The target is a UxaA family hydrolase from Variovorax, possibly a single domain of it: MKRSIRLAAEDNVAIAFEEIVPDDWVECASIALRASSLVPFGHKIALVDIPKGQPVFRYGVPIGFTLSDVPSGAHVHSHNLCTYFLDHQ

The starting binder is a nanobody (VHH): QVQLQESGGGLVQPGGSLRLSCAASGSSISRYYVGWYRQAPGKQREPVAISARNGITAYAEPVKGRFTISRDNAQNKVYLQMNSLKPEDTAVYYCWLYNPRTHASSWGQGTQVTVSS

Co-folded model of the target and the binder:
């Protein structure tokens, strides 16, 4: 299985620890999911379905919102994610 | 299940200010990410601001520096302070809660904000 890491328990994305291709099985802690798209090393993969306009959480931080429906196992990147501006940054 | 009711909308001139309130019942908001969305006529509902449970806040670019989200866990309320309002801020504003364990959202019924030139 391909490896990914969830940085915080509340995250709805994981970080790819190797290049993931469509139909790969991806492990994240005790969860296994099937990739639906190419996910480069270090990029985000959706752990659950994320409806359009909903936030993406990484390390417990709402880093942005989806521009379209993102199914579980899909690549999450600039084509479907618009970033927030954090107030304390 | 949580129920949300927004208030504080109205008509305001450009450059003016409004404070929106959202009263929650049925569960403590301390368990949720809280936020505000808006929907202008003929447009899709879009996110405005989020407050994480740990106090981190995040804003969509069009409102950064003008809007401030806050929460009062003790009174179970969420607020949106809107300053320097522009005609393009005209929309129905929705209170939103997100359960990070279930990934489920709850929505209010909305409050109208109109900024007339």

The site consists mostly of target strands, including P55, F57, P62, F65 and F85 to H88, with loops contributing E10, G60 and Y84. The nanobody's CDR1 places Y33 against target E10 and F57, CDR2 lies along target Y84 to D87, and CDR3 reaches target E10, V48, P55 and F57. The framework also takes part, through Y37, Q44, P47, E61 and K64.

Residues are numbered sequentially along each chain, not by an antibody scheme. All structures and binding outcomes here are computed rather than measured. Each candidate is made from, and compared with, the best design so far, called the working design.

The first candidate, A58T in CDR2, is predicted to be helpful. Alanine rests against target Y84, whereas threonine meets target P62. Elsewhere, binder A60 replaces I50 against target Y84, and binder T57 loses a backbone hydrogen bond to target D87, so the benefit may reflect a wider resettling. A58T enters the working design.

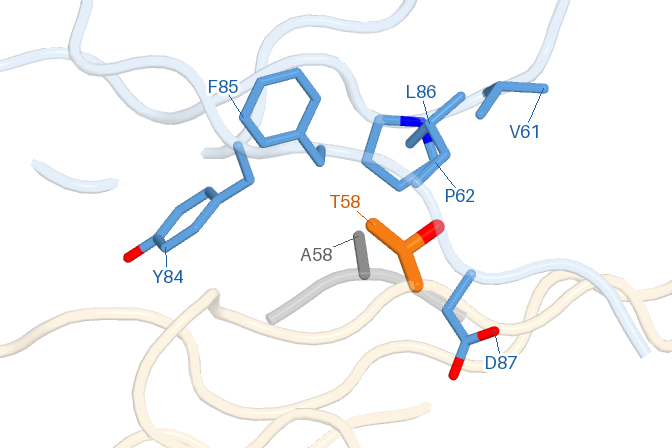
A58T is shown near target P62 and Y84, with the old side chain gray, the new one orange and target residues blue. These views use one predicted model apiece and draw its polar contacts as dashes; a bond that most other predictions lack is treated as absent in the text.

Combining T57Y and T58Y in CDR2 with Y98T in CDR3 gives a large predicted loss. No reliable complex emerges. The added rings may crowd the region around target P62 and D87, while threonine may fail to cover target Q54 and F57 as Y98 does. These effects cannot be separated.

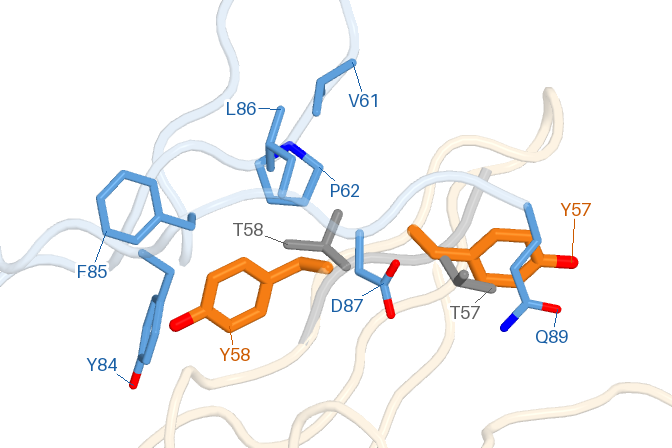
T57Y and T58Y are overlaid on the earlier pose, near target P62, Y84 and D87.

T57N and Y59H in CDR2, with H103Y in CDR3, are predicted to be harmless but bring no gain. Positions 57 and 59 make at most glancing contact before and after, and tyrosine at 103 lies against target N12 and V48 just as histidine does. Binder I56 picks up target V61, but the working design stays as it is.

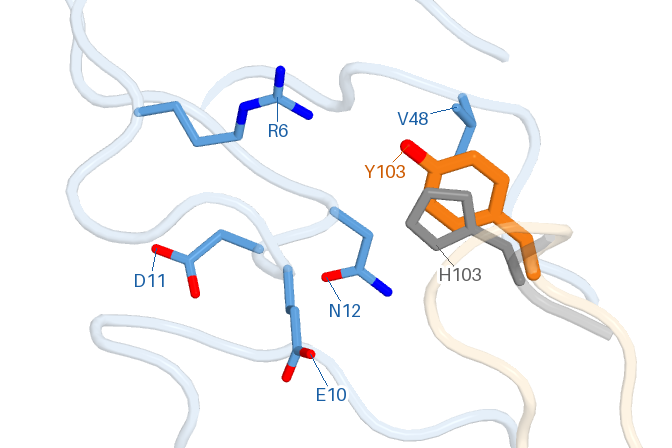
H103Y is shown beside target N12 and V48.

With I50L in CDR2, predicted affinity falls sharply. Isoleucine nestles against target P55 and P62, and with leucine the binder cannot be placed with confidence. The two side chains are equally large and both hydrophobic, which suggests that the fit against these prolines depends on where the chain branches.

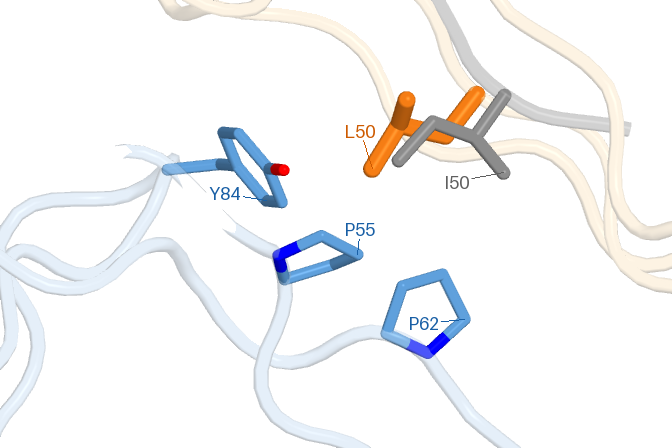
I50L appears with target P55, P62 and Y84.

Y33V in CDR1 is predicted to be very damaging. The tyrosine lies against target E10 and F57 and hydrogen-bonds to both E10 and the backbone of target G60. Valine has neither the reach nor the hydroxyl for this, which probably explains why the model finds no convincing binding mode.

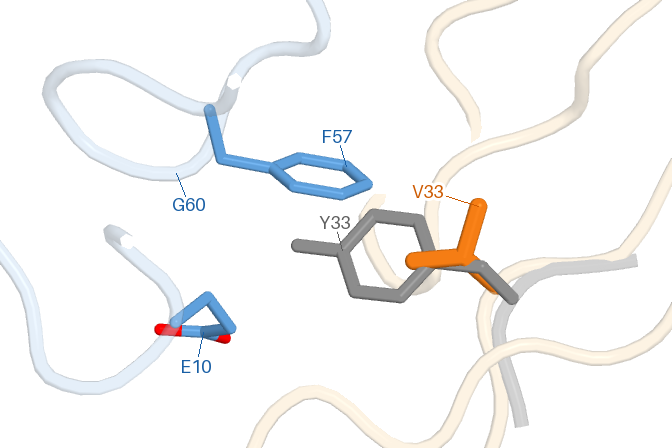
Y33V is drawn among target E10, F57 and G60.

Predicted binding is weaker when N54S and T58A in CDR2 are joined by H103Y in CDR3. Position 54 has no lasting contact in either form, and position 103 keeps target N12 and V48. Alanine at 58 returns from target P62 to Y84. Undoing the earlier edit is a plausible cause, although the other edits may contribute.

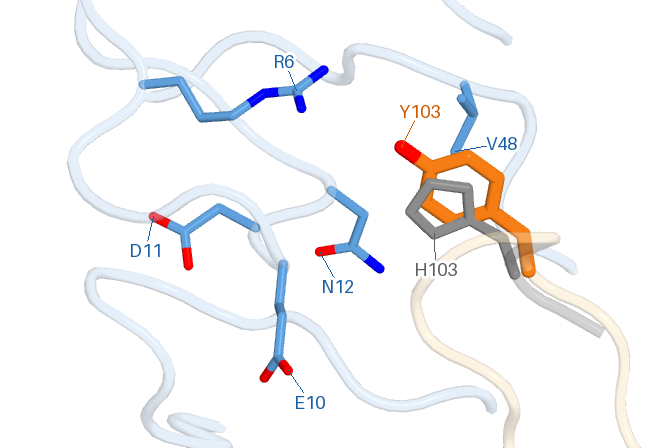
H103Y is viewed with target E10, N12 and V48.

Y33G in CDR1 brings a steep predicted loss. Glycine removes the side chain that spans target E10, F57 and G60, and may also loosen the loop. As with valine, the binder's placement becomes uncertain, strengthening the case that this tyrosine is an anchor.

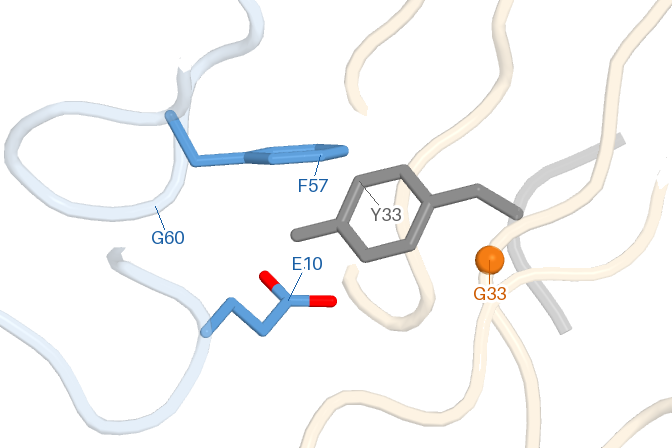
Y33G is shown with target E10, F57 and G60.

The CDR2 edit Y59N is predicted to be harmful. Tyrosine only brushes target Y84, F85 and Q89, and asparagine brushes F85 alone. A small polar group may suit this partly aromatic surface less well, but such faint contacts do not really explain the result.

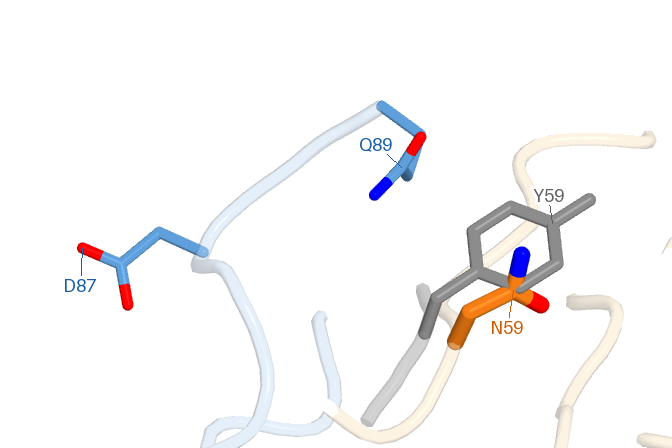
Y59N appears near target D87 and Q89.

The next candidate edits every CDR, with Y33L, Y59W and Y98A, and its predicted binding is far weaker. It yields no dependable structure of the complex. Y33 and Y98 both lean on target F57, so losing their rings is a likely cause, though a bulky tryptophan near target F85 cannot be cleared of blame.

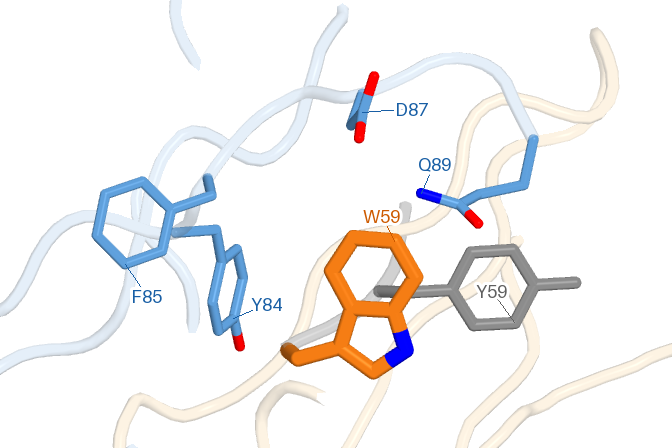
Y59W is drawn beside target Y84, F85 and D87.

Predicted affinity rises with P100W in CDR3. Proline contacts target E10, while tryptophan covers both A9 and E10. The broad indole ring presumably buries more of this target loop, enough to outweigh the loss of binder Y33's hydrogen bond to E10 and of binder H103's contact with target N12. The working design now carries A58T and P100W.

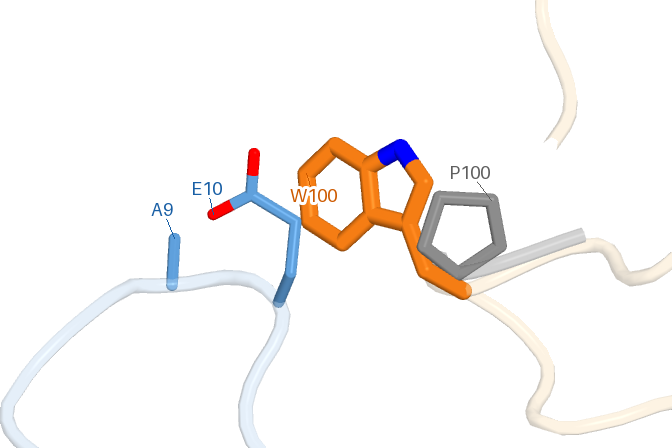
P100W is shown at target A9 and E10.

S105F in CDR3 is predicted to be severely harmful. Serine only grazes target Q54, yet phenylalanine leaves the binder without a well-defined position. There may be too little room for a ring here, since light contact need not mean free space.

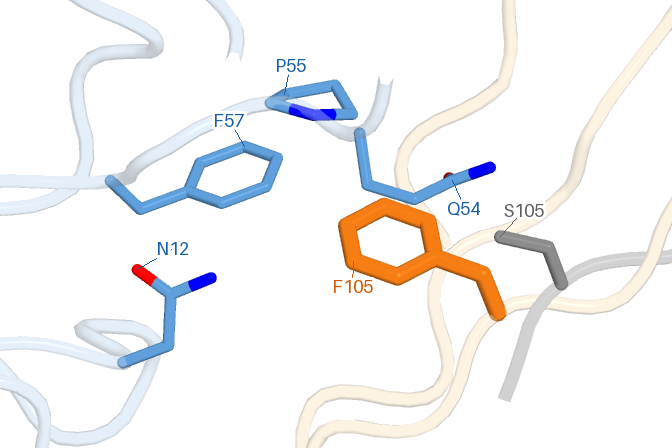
S105F appears with target N12, Q54, P55 and F57.

I56V in CDR2 leaves predicted binding essentially unchanged. Neither side chain holds a consistent contact with the target, so trimming a methyl group seems to matter little. The edit is not kept.

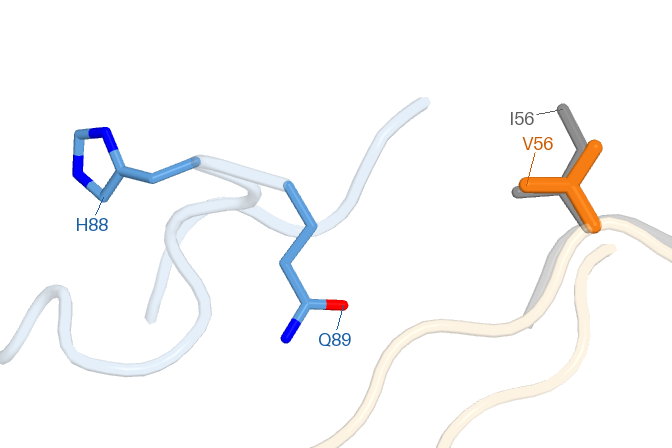
I56V is drawn near target H88 and Q89.

W100N in CDR3 causes a large predicted loss. Asparagine still meets target E10 but no longer reaches A9, and binder Y33 also stops resting against target E10. Together with the proline comparison, this suggests that the target loop is best covered by a broad, largely nonpolar side chain.

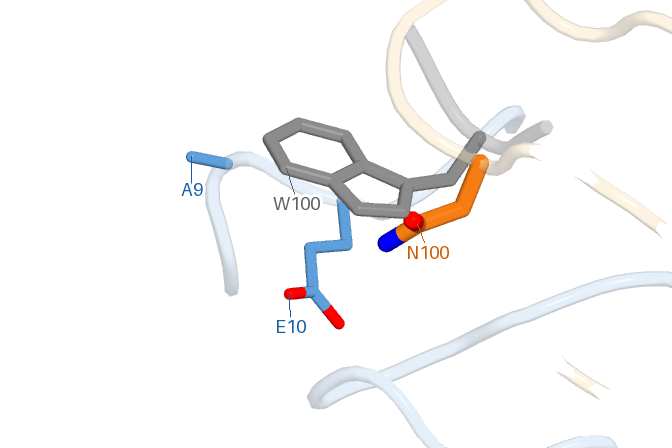
W100N is shown beside target A9 and E10.

R53H, I56L and Y59I, all in CDR2, are together predicted to be advantageous. Histidine trades arginine's salt bridge with target E10 for a hydrogen bond and close packing. Leucine reaches target V61, a suitable hydrophobic partner, and the light contacts of position 59 move from target Y84 and F85 to F85 and L86. No single edit can take the credit, and all three join the working design.

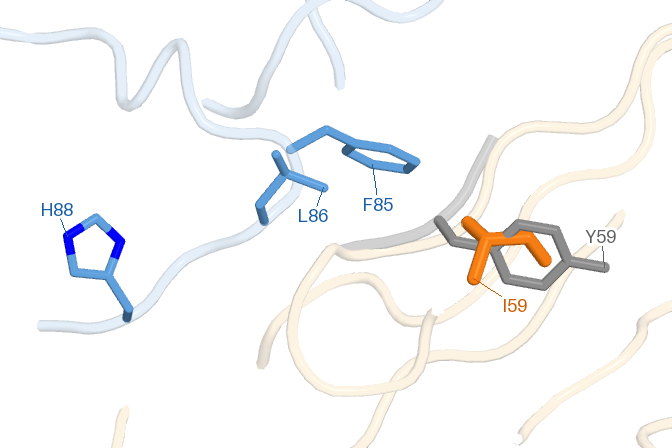
Y59I appears alongside target F85, L86 and H88.

With Y33L, I59W and H103V, one in each CDR, predicted affinity falls steeply. The modelled complex is too uncertain to read. Leucine cannot reproduce Y33's hydrogen bond to target G60, and the outcome matches the other replacements of that tyrosine, but the changes beside target F85 and V48 may add to it.

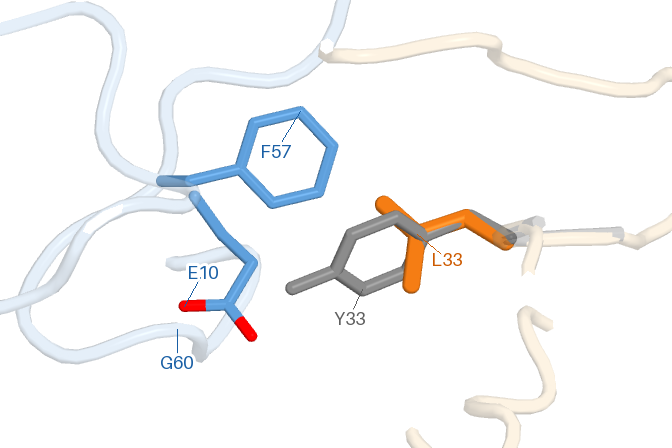
Y33L is overlaid on the earlier pose, with target E10, F57 and G60.

T58R in CDR2, with W100P and H103F in CDR3, is predicted to be highly damaging. Arginine keeps threonine's contacts with target P62 and F85, reaches D87 and hydrogen-bonds to the P62 backbone. Phenylalanine adds target N12, and binder Y33 regains its hydrogen bond to target E10, but proline gives up target A9. Losing the tryptophan probably matters, though the contacts do not account for so large a drop.

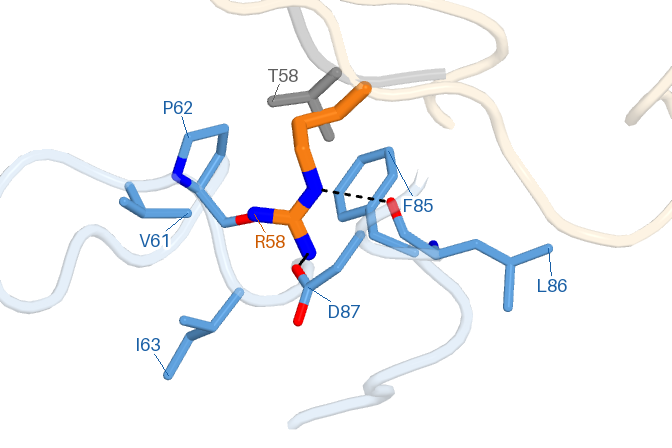
T58R is drawn with target P62, F85 and D87.

The adjacent CDR2 edits L56I, T57R and T58A produce a predicted gain. Where T57 has no stable contact, arginine forms a salt bridge and a backbone hydrogen bond with target D87 and lies against Q89. Isoleucine keeps target V61 and adds H88, while alanine leaves target P62 and F85 for Y84. The whole binder shifts, bringing its P47 and I50 onto target Y84 too. Charge pairing is an appealing explanation, but it is not tested alone. The working design takes all three edits, which restores the starting residues at 56 and 58.

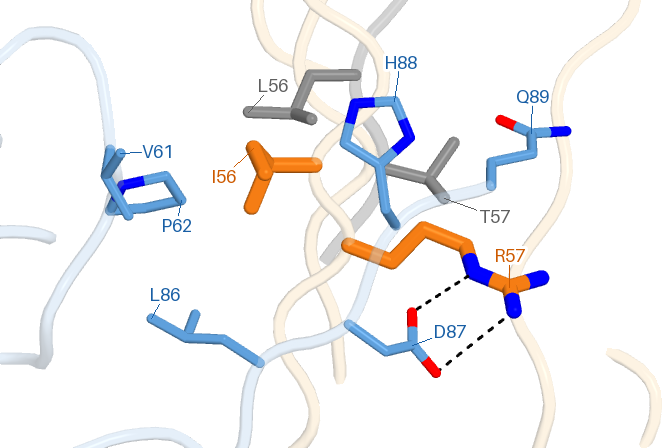
T57R and L56I are shown with target V61, D87, H88 and Q89.

Predicted binding is much weaker with N54D, G55R and R57S in CDR2. In the working design, these positions hydrogen-bond to the backbones of target G60, Q89 and D87 respectively, whereas the candidate has no trustworthy placement. Serine cannot form the salt bridge, arginine may not adopt glycine's backbone shape, and aspartate adds negative charge to a site with acidic residues. Any of these could be responsible.

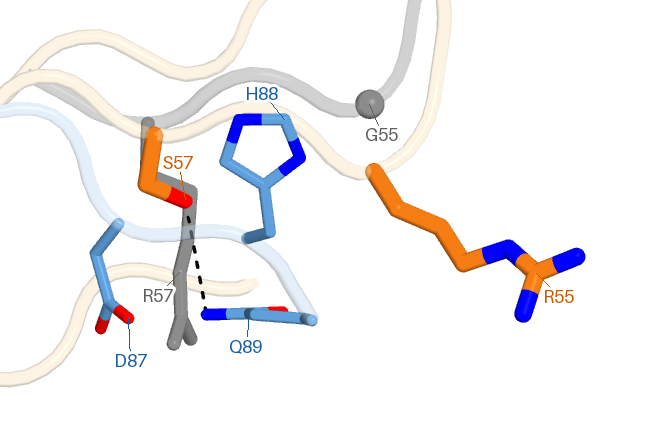
R57S and G55R appear near target D87, H88 and Q89.

The best design overall carries R53H, T57R, Y59I and P100W, and has a confidently modelled interface and far stronger predicted binding than the start: QVQLQESGGGLVQPGGSLRLSCAASGSSISRYYVGWYRQAPGKQREPVAISAHNGIRAIAEPVKGRFTISRDNAQNKVYLQMNSLKPEDTAVYYCWLYNWRTHASSWGQGTQVTVSS

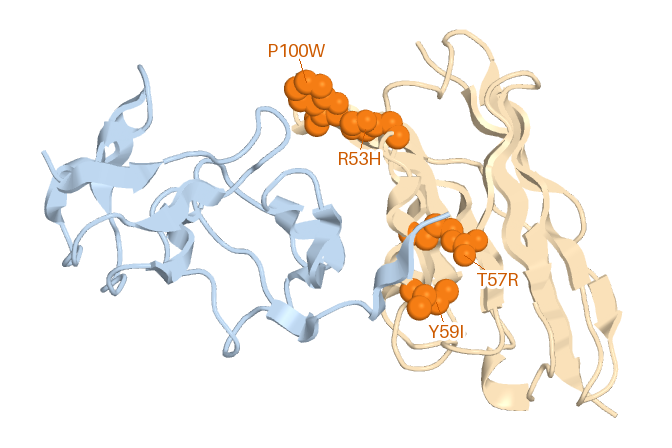
The whole final complex is shown with the target pale blue, the binder pale orange and the side chains that differ from the start as orange spheres.

Against this target, the predictions favor keeping binder Y33, whose ring and hydroxyl suit target E10, F57 and G60, and binder I50, whose shape appears to match target P55 and P62. They also favor tryptophan at 100 over target A9 and E10, and a small serine over phenylalanine at 105, beside target Q54. Each of these preferences is supported by an isolated edit.

In CDR2, the favored combination has H53 against target E10, aliphatic residues at 56 and 59 against target V61 and F85, and a positive R57 paired with target D87, though this evidence comes from grouped edits. Position 58 seems to depend on its neighbours, with threonine favored in the starting setting and alanine present alongside R57. Binder W96 and Y98 cover target P55 and F57, and framework residues extend the interface to target K52, G53, F65 and F85, but none of these is tested alone.

The predictions argue against replacing Y33, swapping I50 even for leucine, putting asparagine at 59 or 100, or adding a bulky ring at 105. Less directly, they caution against paired aromatics at 57 and 58 and against disturbing N54, G55 and R57 together.